Scientist: The binder covers a face of strands and neighbouring loops on a carboxypeptidase regulatory-like domain-containing protein from a Gemmatimonadota bacterium.

The target sequence is: MIRVRFLLGIQLALSLPSVLACDDFFTEDLATGPVMCTKDMRAGIVLTVVDEVTGNPALSGSTITLQDQSYVETLPQGSSAGAWERKGNYDIIISHPDYLTWLRQNVLVTADECHVHTVEIEAKLKKRT

The starting 63-residue minibinder is: DIILRFLKQNQRIHKLLEKRGLGKEFYKIQKIIYRIVIDDEELMELTMKVFNIFYEELKRAAA

This is the structural model for those sequences.
């Protein structure tokens, strides 16, 4: 009679149900901060482009380039806002066929945990003659 | 247009120099060069010709 043998058959197949079946455990609200970020995008740099002498708008026909080290951003035609949600130390270059090229260096864009702080700059362009 | 060409060329050189740990040094030089050439299209074109030779040598050395 071979009955003793099946008493050893009670091996737990190591059903490792994969305690890793929890694929997402991010239930923790960020309990440290009352800060709620708005979802809007904010420009790091906003420019007002004018004729130095007349004060008239001079954005039309201007090409605006922002540079932070190897990062180069050319603004869309007609736009005067850039560096959207990007910190950095920017050089700003404005070219226009009717004006001398305008350069501003070391424009620092900072941010808090939510958004950049917009830097507003007036660019007074000097006419070519 | 010439400004954009100049910036793109500088960016290419900068990226190669970053791989050698010289990105910040190049950027300091570039800031100085901007103040010198930004108002002089002939000097900017000449500078671009020199930088193109430098860029091609950097590429060859990196290969």
């Amino acid at each position: 009679m071979i009955r003793v043998r099946f008493l050893l058959g009670i091996q737990l197949a190591l059903s490792l149900p994969s305690v890793l079946a929890c694929d997402d455990f991010f239930t923790e609200d960020l309990a440290t901060g009352p800060v709620m970020c708005t979802k809007d995008m904010r420009a790091g740099i906003v420019l007002t482009v004018v004729d130095e002498v007349t004060g008239n708008p001079a954005l039309s026909g201007s090409t605006i380039t922002l540079q932070d080290q190897s990062y180069v951003e050319t603004l869309p035609q007609g736009s005067s806002a850039g560096a959207w949600e990007r910190k950095g130390n920017y050089d700003i270059i404005i070219s226009h066929p009717d004006y001398l090229t305008w350069l501003r260096q070391n424009v620092l864009v900072t941010a808090d945990e939510c958004h950049v702080h917009t830097v507003e700059i007036e660019a007074k362009l000097k006419k070519r003659t | 247009d010439i400004i954009l060409r100049f910036l793109k060329q500088n960016q290419r050189i900068h990226k190669l120099l970053e791989k050698r740990g010289l990105g910040k040094e190049f950027y300091k030089i570039q800031k100085i060069i901007y103040r010198i050439v930004i108002d002089d299209e002939e000097l900017m074109e000449l500078t671009m010709k020199v930088f193109n030779i430098f860029y091609e040598e950097l590429k060859r050395a990196a290969a």

How do they meet?

Colleague: The binder's first helix lies along the target's Thr63, Thr65, Ser70 and Val72, and its second across Gln67, Asp91, Ile93 and Gln105. Every structure here, and every gain, loss or tie, is computed rather than measured. Each trial mutates the best binder so far, the incumbent.

Scientist: If we swap in p.Ile3Val, does the binder hold on any differently?

Colleague: Yes, it is predicted to hold better, and becomes the incumbent. Isoleucine only grazes the target's Ile93, Ser95 and Thr101, while valine rests against Ser95. Binder Ile38 gains target Ile93 and Leu103, and binder Glu41 pairs with target Arg128, so the smaller residue may let the helices settle.

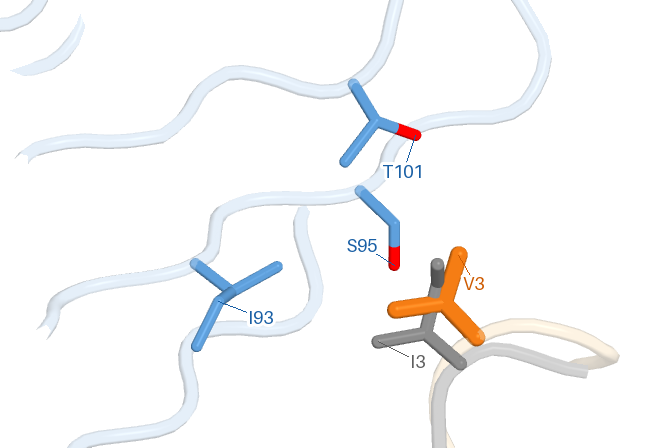
The p.Ile3Val site with Ile93, Ser95 and Thr101, showing the old side chain gray, the new orange and target residues blue. The close-ups each come from a single predicted structure, whose polar contacts are dashed; only those that persist from model to model count as bonds in the text.

Scientist: Which way does binding move with p.Tyr34Asn?

Colleague: Sharply downward in the prediction. Tyrosine lies against and hydrogen-bonds to target Gln67; with asparagine, no reliable pose emerges. The ring's bulk probably matters.

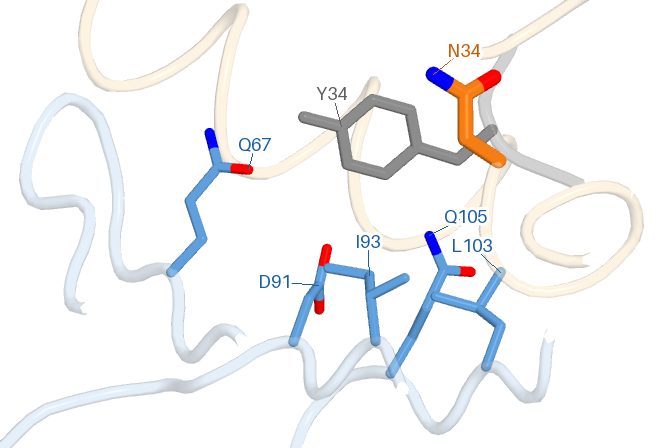
The p.Tyr34Asn variant laid onto the earlier pose, near target Gln67 and Ile93.

Scientist: Would p.Leu4Ile outcompete the incumbent?

Colleague: No, it is expected to lose. Both side chains touch target Thr63, so the contacts don't explain why.

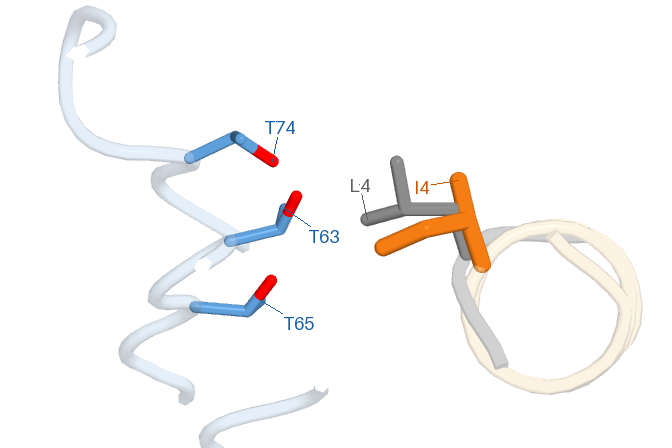
Mutation p.Leu4Ile beside target Thr63, Thr65 and Thr74.

Scientist: Does p.Tyr27Thr with p.Ile38Arg change the hold?

Colleague: Yes, the predicted hold is far weaker, with no dependable placement. In the incumbent, Tyr27 hydrogen-bonds to target Gln69's backbone, and Ile38 covers target Ile93, Thr101 and Leu103. Losing the ring or putting charge on that greasy patch could be responsible.

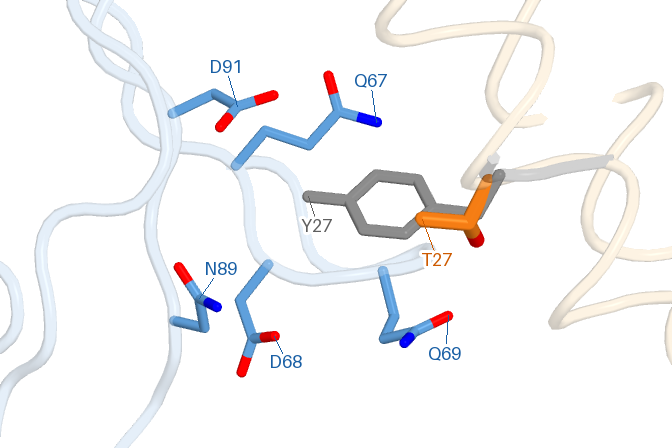
Mutation p.Tyr27Thr overlaid on the earlier pose, near target Gln67 and Gln69.

Scientist: What direction does p.Val3Ile with p.Lys24Leu take?

Colleague: Downward: modelled binding deteriorates. Binder position 24 only skims target Gln69 either way. The restored isoleucine meets target Ile93 and Thr101, while binder Ile38 loses target Ile93 and Leu103, suggesting the two isoleucines crowd each other.

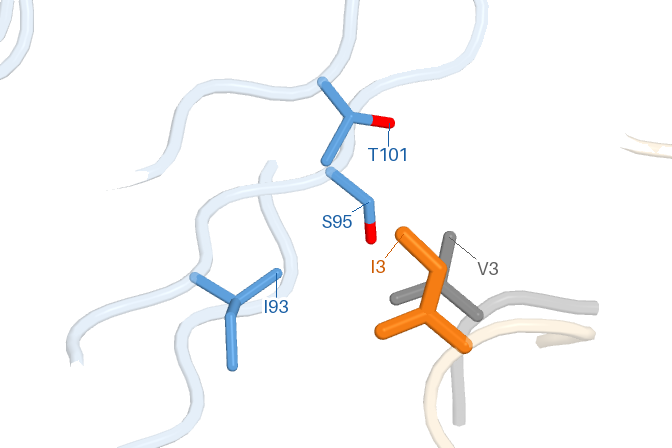
Mutation p.Val3Ile beside target Ile93, Ser95 and Thr101.

Scientist: Could p.Tyr27Lys with p.Gln30Met beat the incumbent?

Colleague: No, it is predicted to lose heavily, and its position is uncertain. Binder Gln30 only brushes target Gln67, whereas the tyrosine leans on target Gln69. I suspect the missing ring, though the mutations aren't separated.

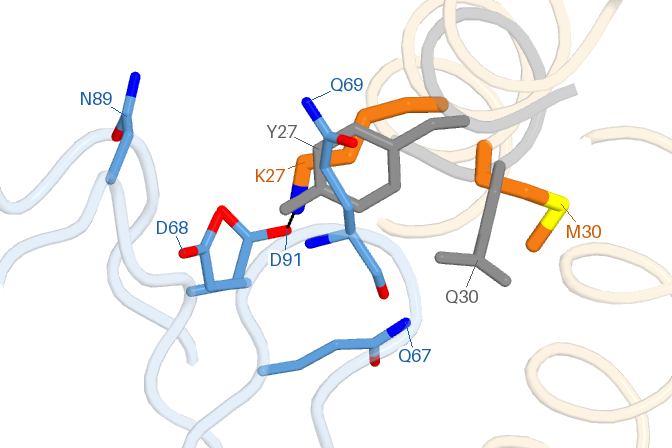
Mutations p.Tyr27Lys and p.Gln30Met with target Gln67 and Gln69.

Scientist: With p.Glu18Ala and p.Lys31Phe, is the grip any different?

Colleague: Yes, the computed grip is much poorer, without a convincing pose. The glutamate hydrogen-bonds to target Ser70; the lysine makes a salt bridge with target Asp91 and hydrogen-bonds to Asn106. Neither replacement side chain can supply those bonds.

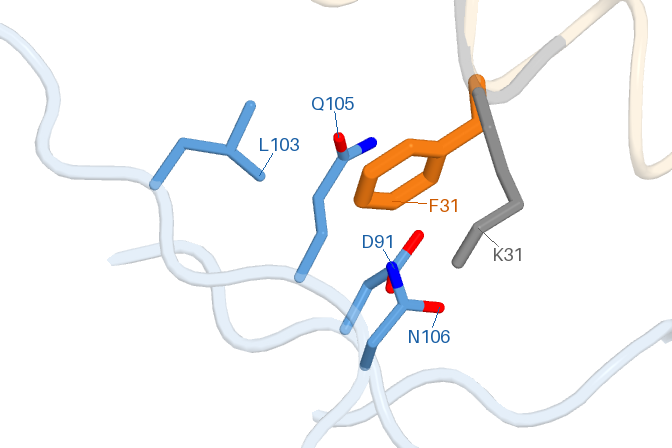
Mutation p.Lys31Phe overlaid on the earlier pose, near target Asp91 and Asn106.

Scientist: Where does p.Ile38Val send binding?

Colleague: Downward, the prediction says. Valine keeps target Thr101 but gives up Ile93 and Leu103. One carbon shorter, it seems unable to span the patch.

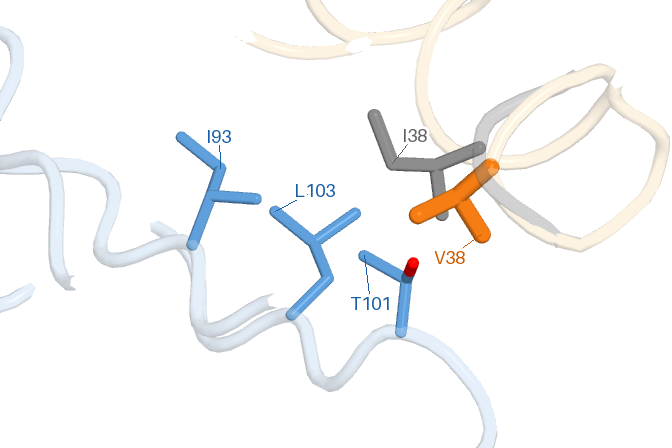
Mutation p.Ile38Val beside target Ile93, Thr101 and Leu103.

Scientist: Would p.Glu18Leu with p.Ile38His win against the incumbent?

Colleague: No, it is expected to fall far behind, and cannot be placed reliably. Leucine cannot keep the hydrogen bond to target Ser70, and histidine brings a polar ring toward target Ile93 and Leu103. Either could hurt.

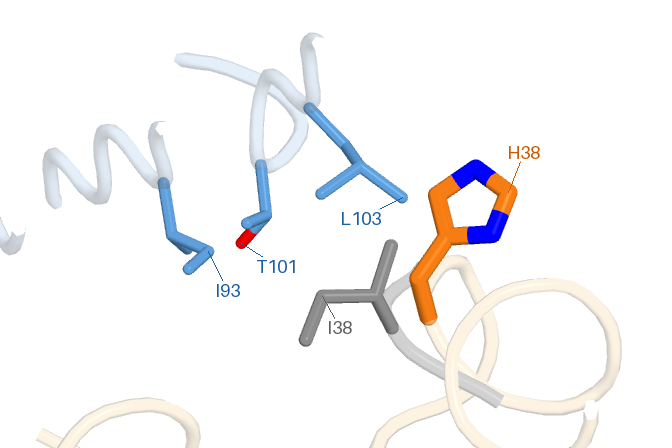
Mutation p.Ile38His overlaid on the earlier pose, near target Ile93 and Leu103.

Scientist: Does swapping in p.Leu7Asn and p.Asp39Ile alter the hold?

Colleague: Yes, the modelled hold drops steeply, leaving no clear pose. The leucine sits on target Thr65 and Ile93, and the aspartate, in a loop, hydrogen-bonds to target Thr101's backbone. Reversing the polarity at each site may spoil either interaction.

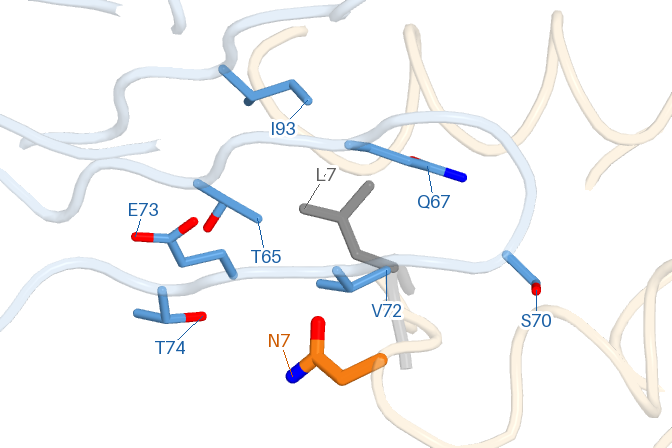
Mutation p.Leu7Asn overlaid on the earlier pose, near target Thr65 and Ile93.

Scientist: And the direction for p.Ile38Met?

Colleague: Strongly upward in predicted binding, making this the incumbent. Methionine keeps target Ile93 and Thr101, though not Leu103. Binder Tyr34 gains target Ile93 and binder Tyr27 gains target Ser70, while some first-helix contacts disappear. A flexible, unbranched hydrophobic chain may seat the second helix better.

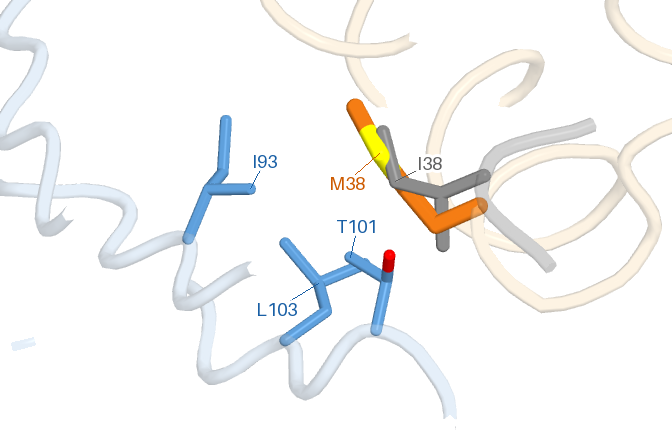
Mutation p.Ile38Met beside target Ile93, Thr101 and Leu103.

Scientist: Would p.Met38Tyr with p.Glu41Leu outcompete that?

Colleague: No, it loses by a wide computed margin. Tyrosine reaches target Thr101 and Leu103 but misses Ile93, and leucine forfeits the salt bridge to target Arg128. The rigid ring, the lost charge or both may be responsible.

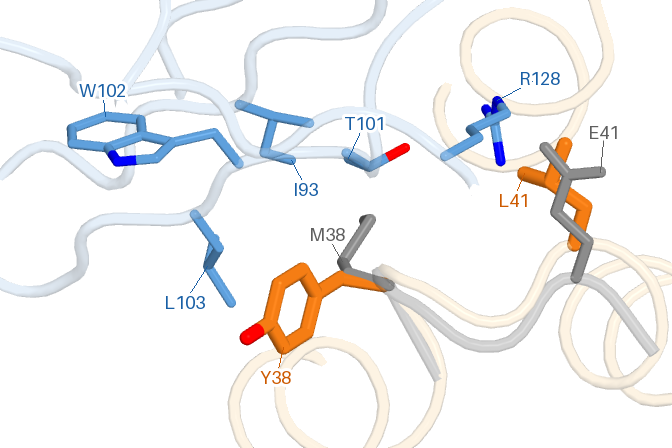
Mutations p.Met38Tyr and p.Glu41Leu with target Ile93, Thr101, Leu103 and Arg128.

Scientist: Does the binder hold differently with p.Leu4Glu and p.Glu41Asp?

Colleague: Yes, its expected hold is far worse. Position 4 leaves target Thr63 and hardly reaches Thr74, while the shorter aspartate loses target Arg128. Both sites lose contact, so neither takes sole blame.

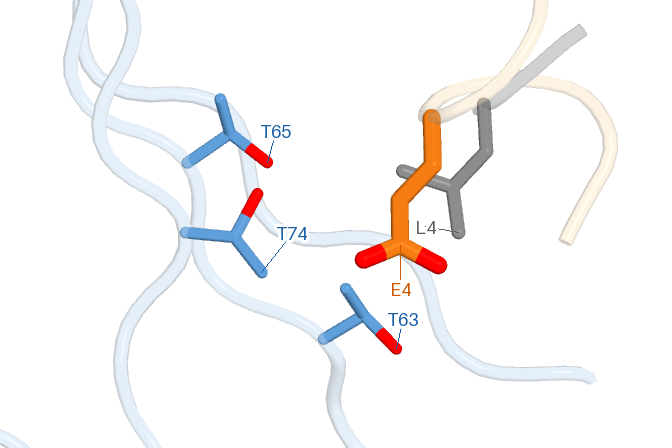
Mutation p.Leu4Glu beside target Thr63, Thr65 and Thr74.

Scientist: Which way does p.Leu4Gln with p.Tyr34Phe go?

Colleague: Upward: predicted binding improves, and both are carried forward. Glutamine keeps target Thr63 and adds hydrogen bonds to Thr65 and Thr74. Phenylalanine drops the bond to target Gln67 but stays on Ile93 and Leu103, suggesting the ring matters more than the hydroxyl. The credit belongs to the pair.

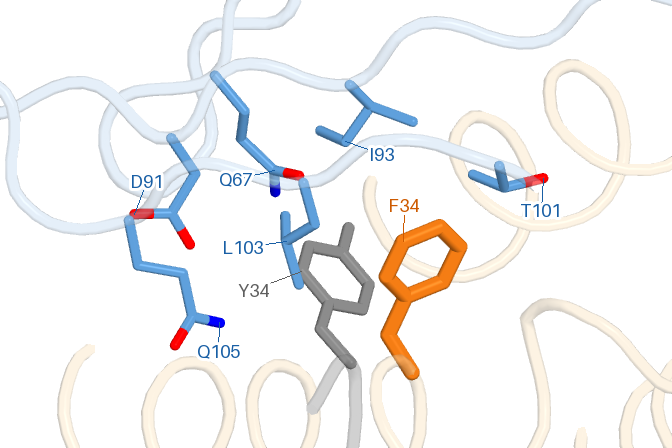
Mutation p.Tyr34Phe beside target Gln67, Ile93 and Leu103.

Scientist: Could p.Leu7Glu with p.Lys31Arg displace the incumbent?

Colleague: No, it is modelled as weaker. Arginine preserves lysine's links to target Asp91 and Asn106. Glutamate touches target Thr65, as leucine does, and adds a hydrogen bond there, but binder Gln4 loses its bonds to target Thr65 and Thr74. The two polar side chains may compete.

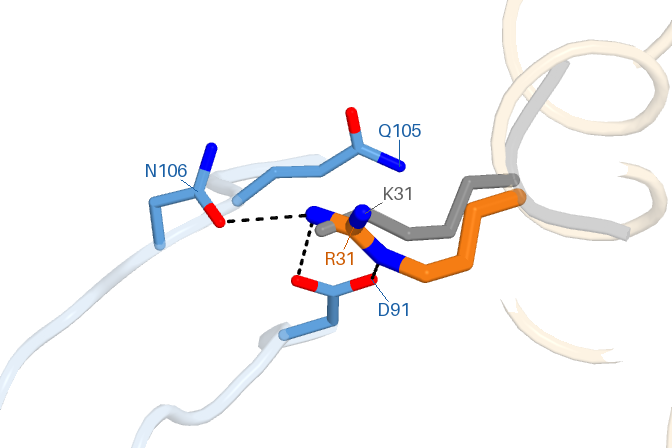
Mutation p.Lys31Arg beside target Asp91, Gln105 and Asn106.

Scientist: Does p.Tyr27Val make a difference to the grip?

Colleague: Yes, the predicted grip weakens greatly. Valine still touches target Gln69 but loses tyrosine's packing and backbone hydrogen bond at target Gln67. It appears too short, and has no hydroxyl to offer.

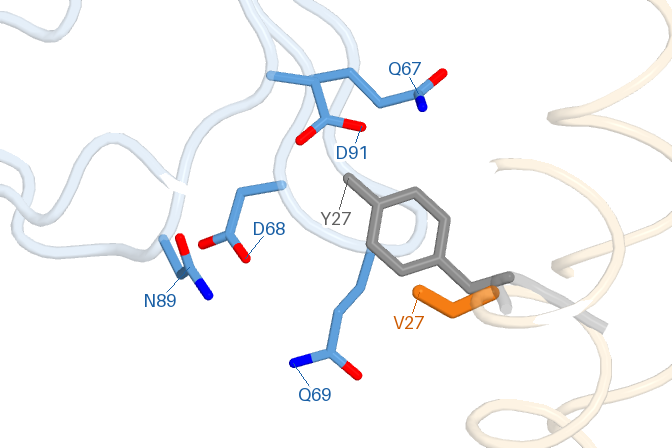
Mutation p.Tyr27Val beside target Gln67 and Gln69.

Scientist: Does binding go up or down with p.Arg35Tyr?

Colleague: Computed binding is about the same, so the incumbent stays. Arginine rests on target Leu103 and tyrosine scarcely touches it, suggesting that contact contributes little.

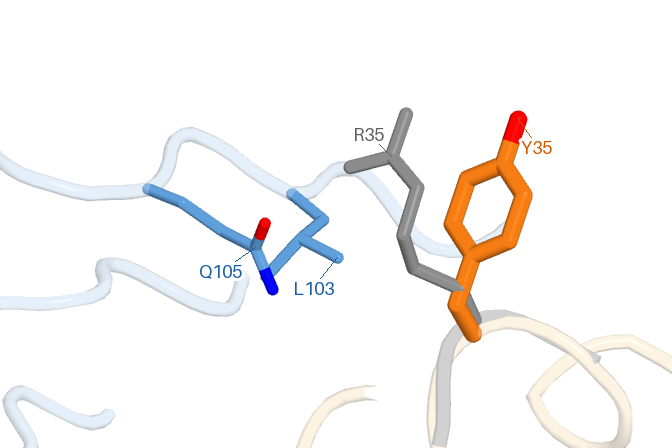
Mutation p.Arg35Tyr beside target Leu103 and Gln105.

Scientist: Would p.Asp1Ser outcompete the incumbent?

Colleague: Plausibly not; they are predicted to be evenly matched, and aspartate stays. Serine loses the hydrogen bond to target Ser95, which may be worth little at a chain end.

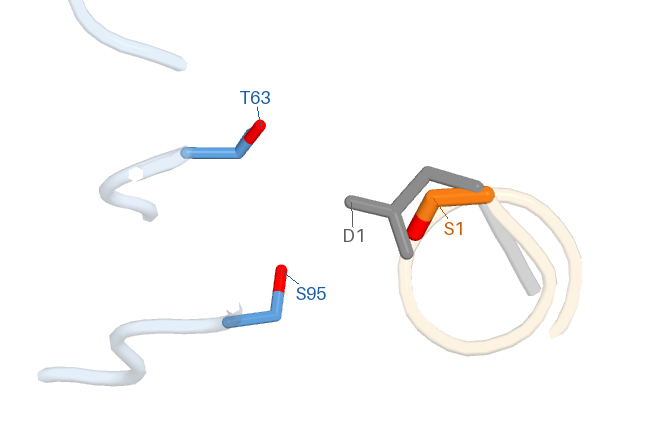
Mutation p.Asp1Ser beside target Thr63 and Ser95.

Scientist: If we swap in p.Gln4Leu and p.Lys31Arg, does the hold change?

Colleague: Yes, the modelled hold improves, and both are kept. Leucine lies against target Thr74, giving up glutamine's hydrogen bonds and its contact with target Thr63. Arginine retains target Asp91 and Asn106. Binder Asp1 gains a bond to target Thr63, and binder Leu7 regains target Ile93. Better seating of the first helix is possible, but neither mutation is isolated.

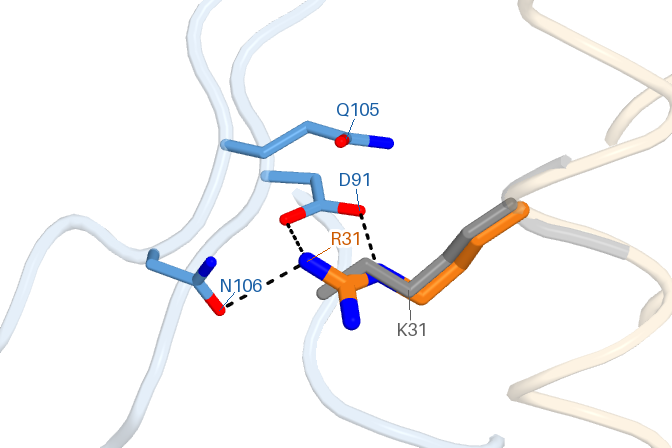
Mutation p.Lys31Arg with target Asp91, Gln105 and Asn106.

Scientist: Which design comes out best overall?

Colleague: This one, predicted to bind far better than the start. It carries p.Ile3Val, p.Lys31Arg, p.Tyr34Phe and p.Ile38Met, with position 4 back to leucine.

Its sequence is: DIVLRFLKQNQRIHKLLEKRGLGKEFYKIQRIIFRIVMDDEELMELTMKVFNIFYEELKRAAA

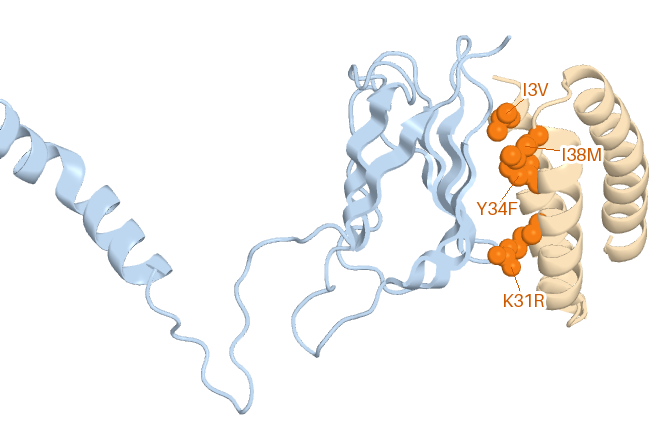
The final complex, target pale blue and binder pale orange, with side chains that differ from the start as orange spheres.

Scientist: So what does this target want from a binder?

Colleague: The predictions favor hydrophobic cover over the target's Ile93, Thr101 and Leu103, from a flexible methionine at binder position 38 and an aromatic ring at 34. Nearby, they favor tyrosine at 27 against target Gln67 and Gln69, and a positive charge at 31 facing target Asp91. On the first helix, they prefer a small valine at 3, leucine or glutamine at 4, and leucine at 7. Positions 1 and 35 each tolerate the replacement tried.

They argue against shrinking binder positions 27, 34 or 38, and against isoleucine at 4. Less certainly, since these come from paired mutations, they discourage charge or polar rings at 38, glutamate at 4 or 7, and removing the polar partners at 18, 31, 39 and 41.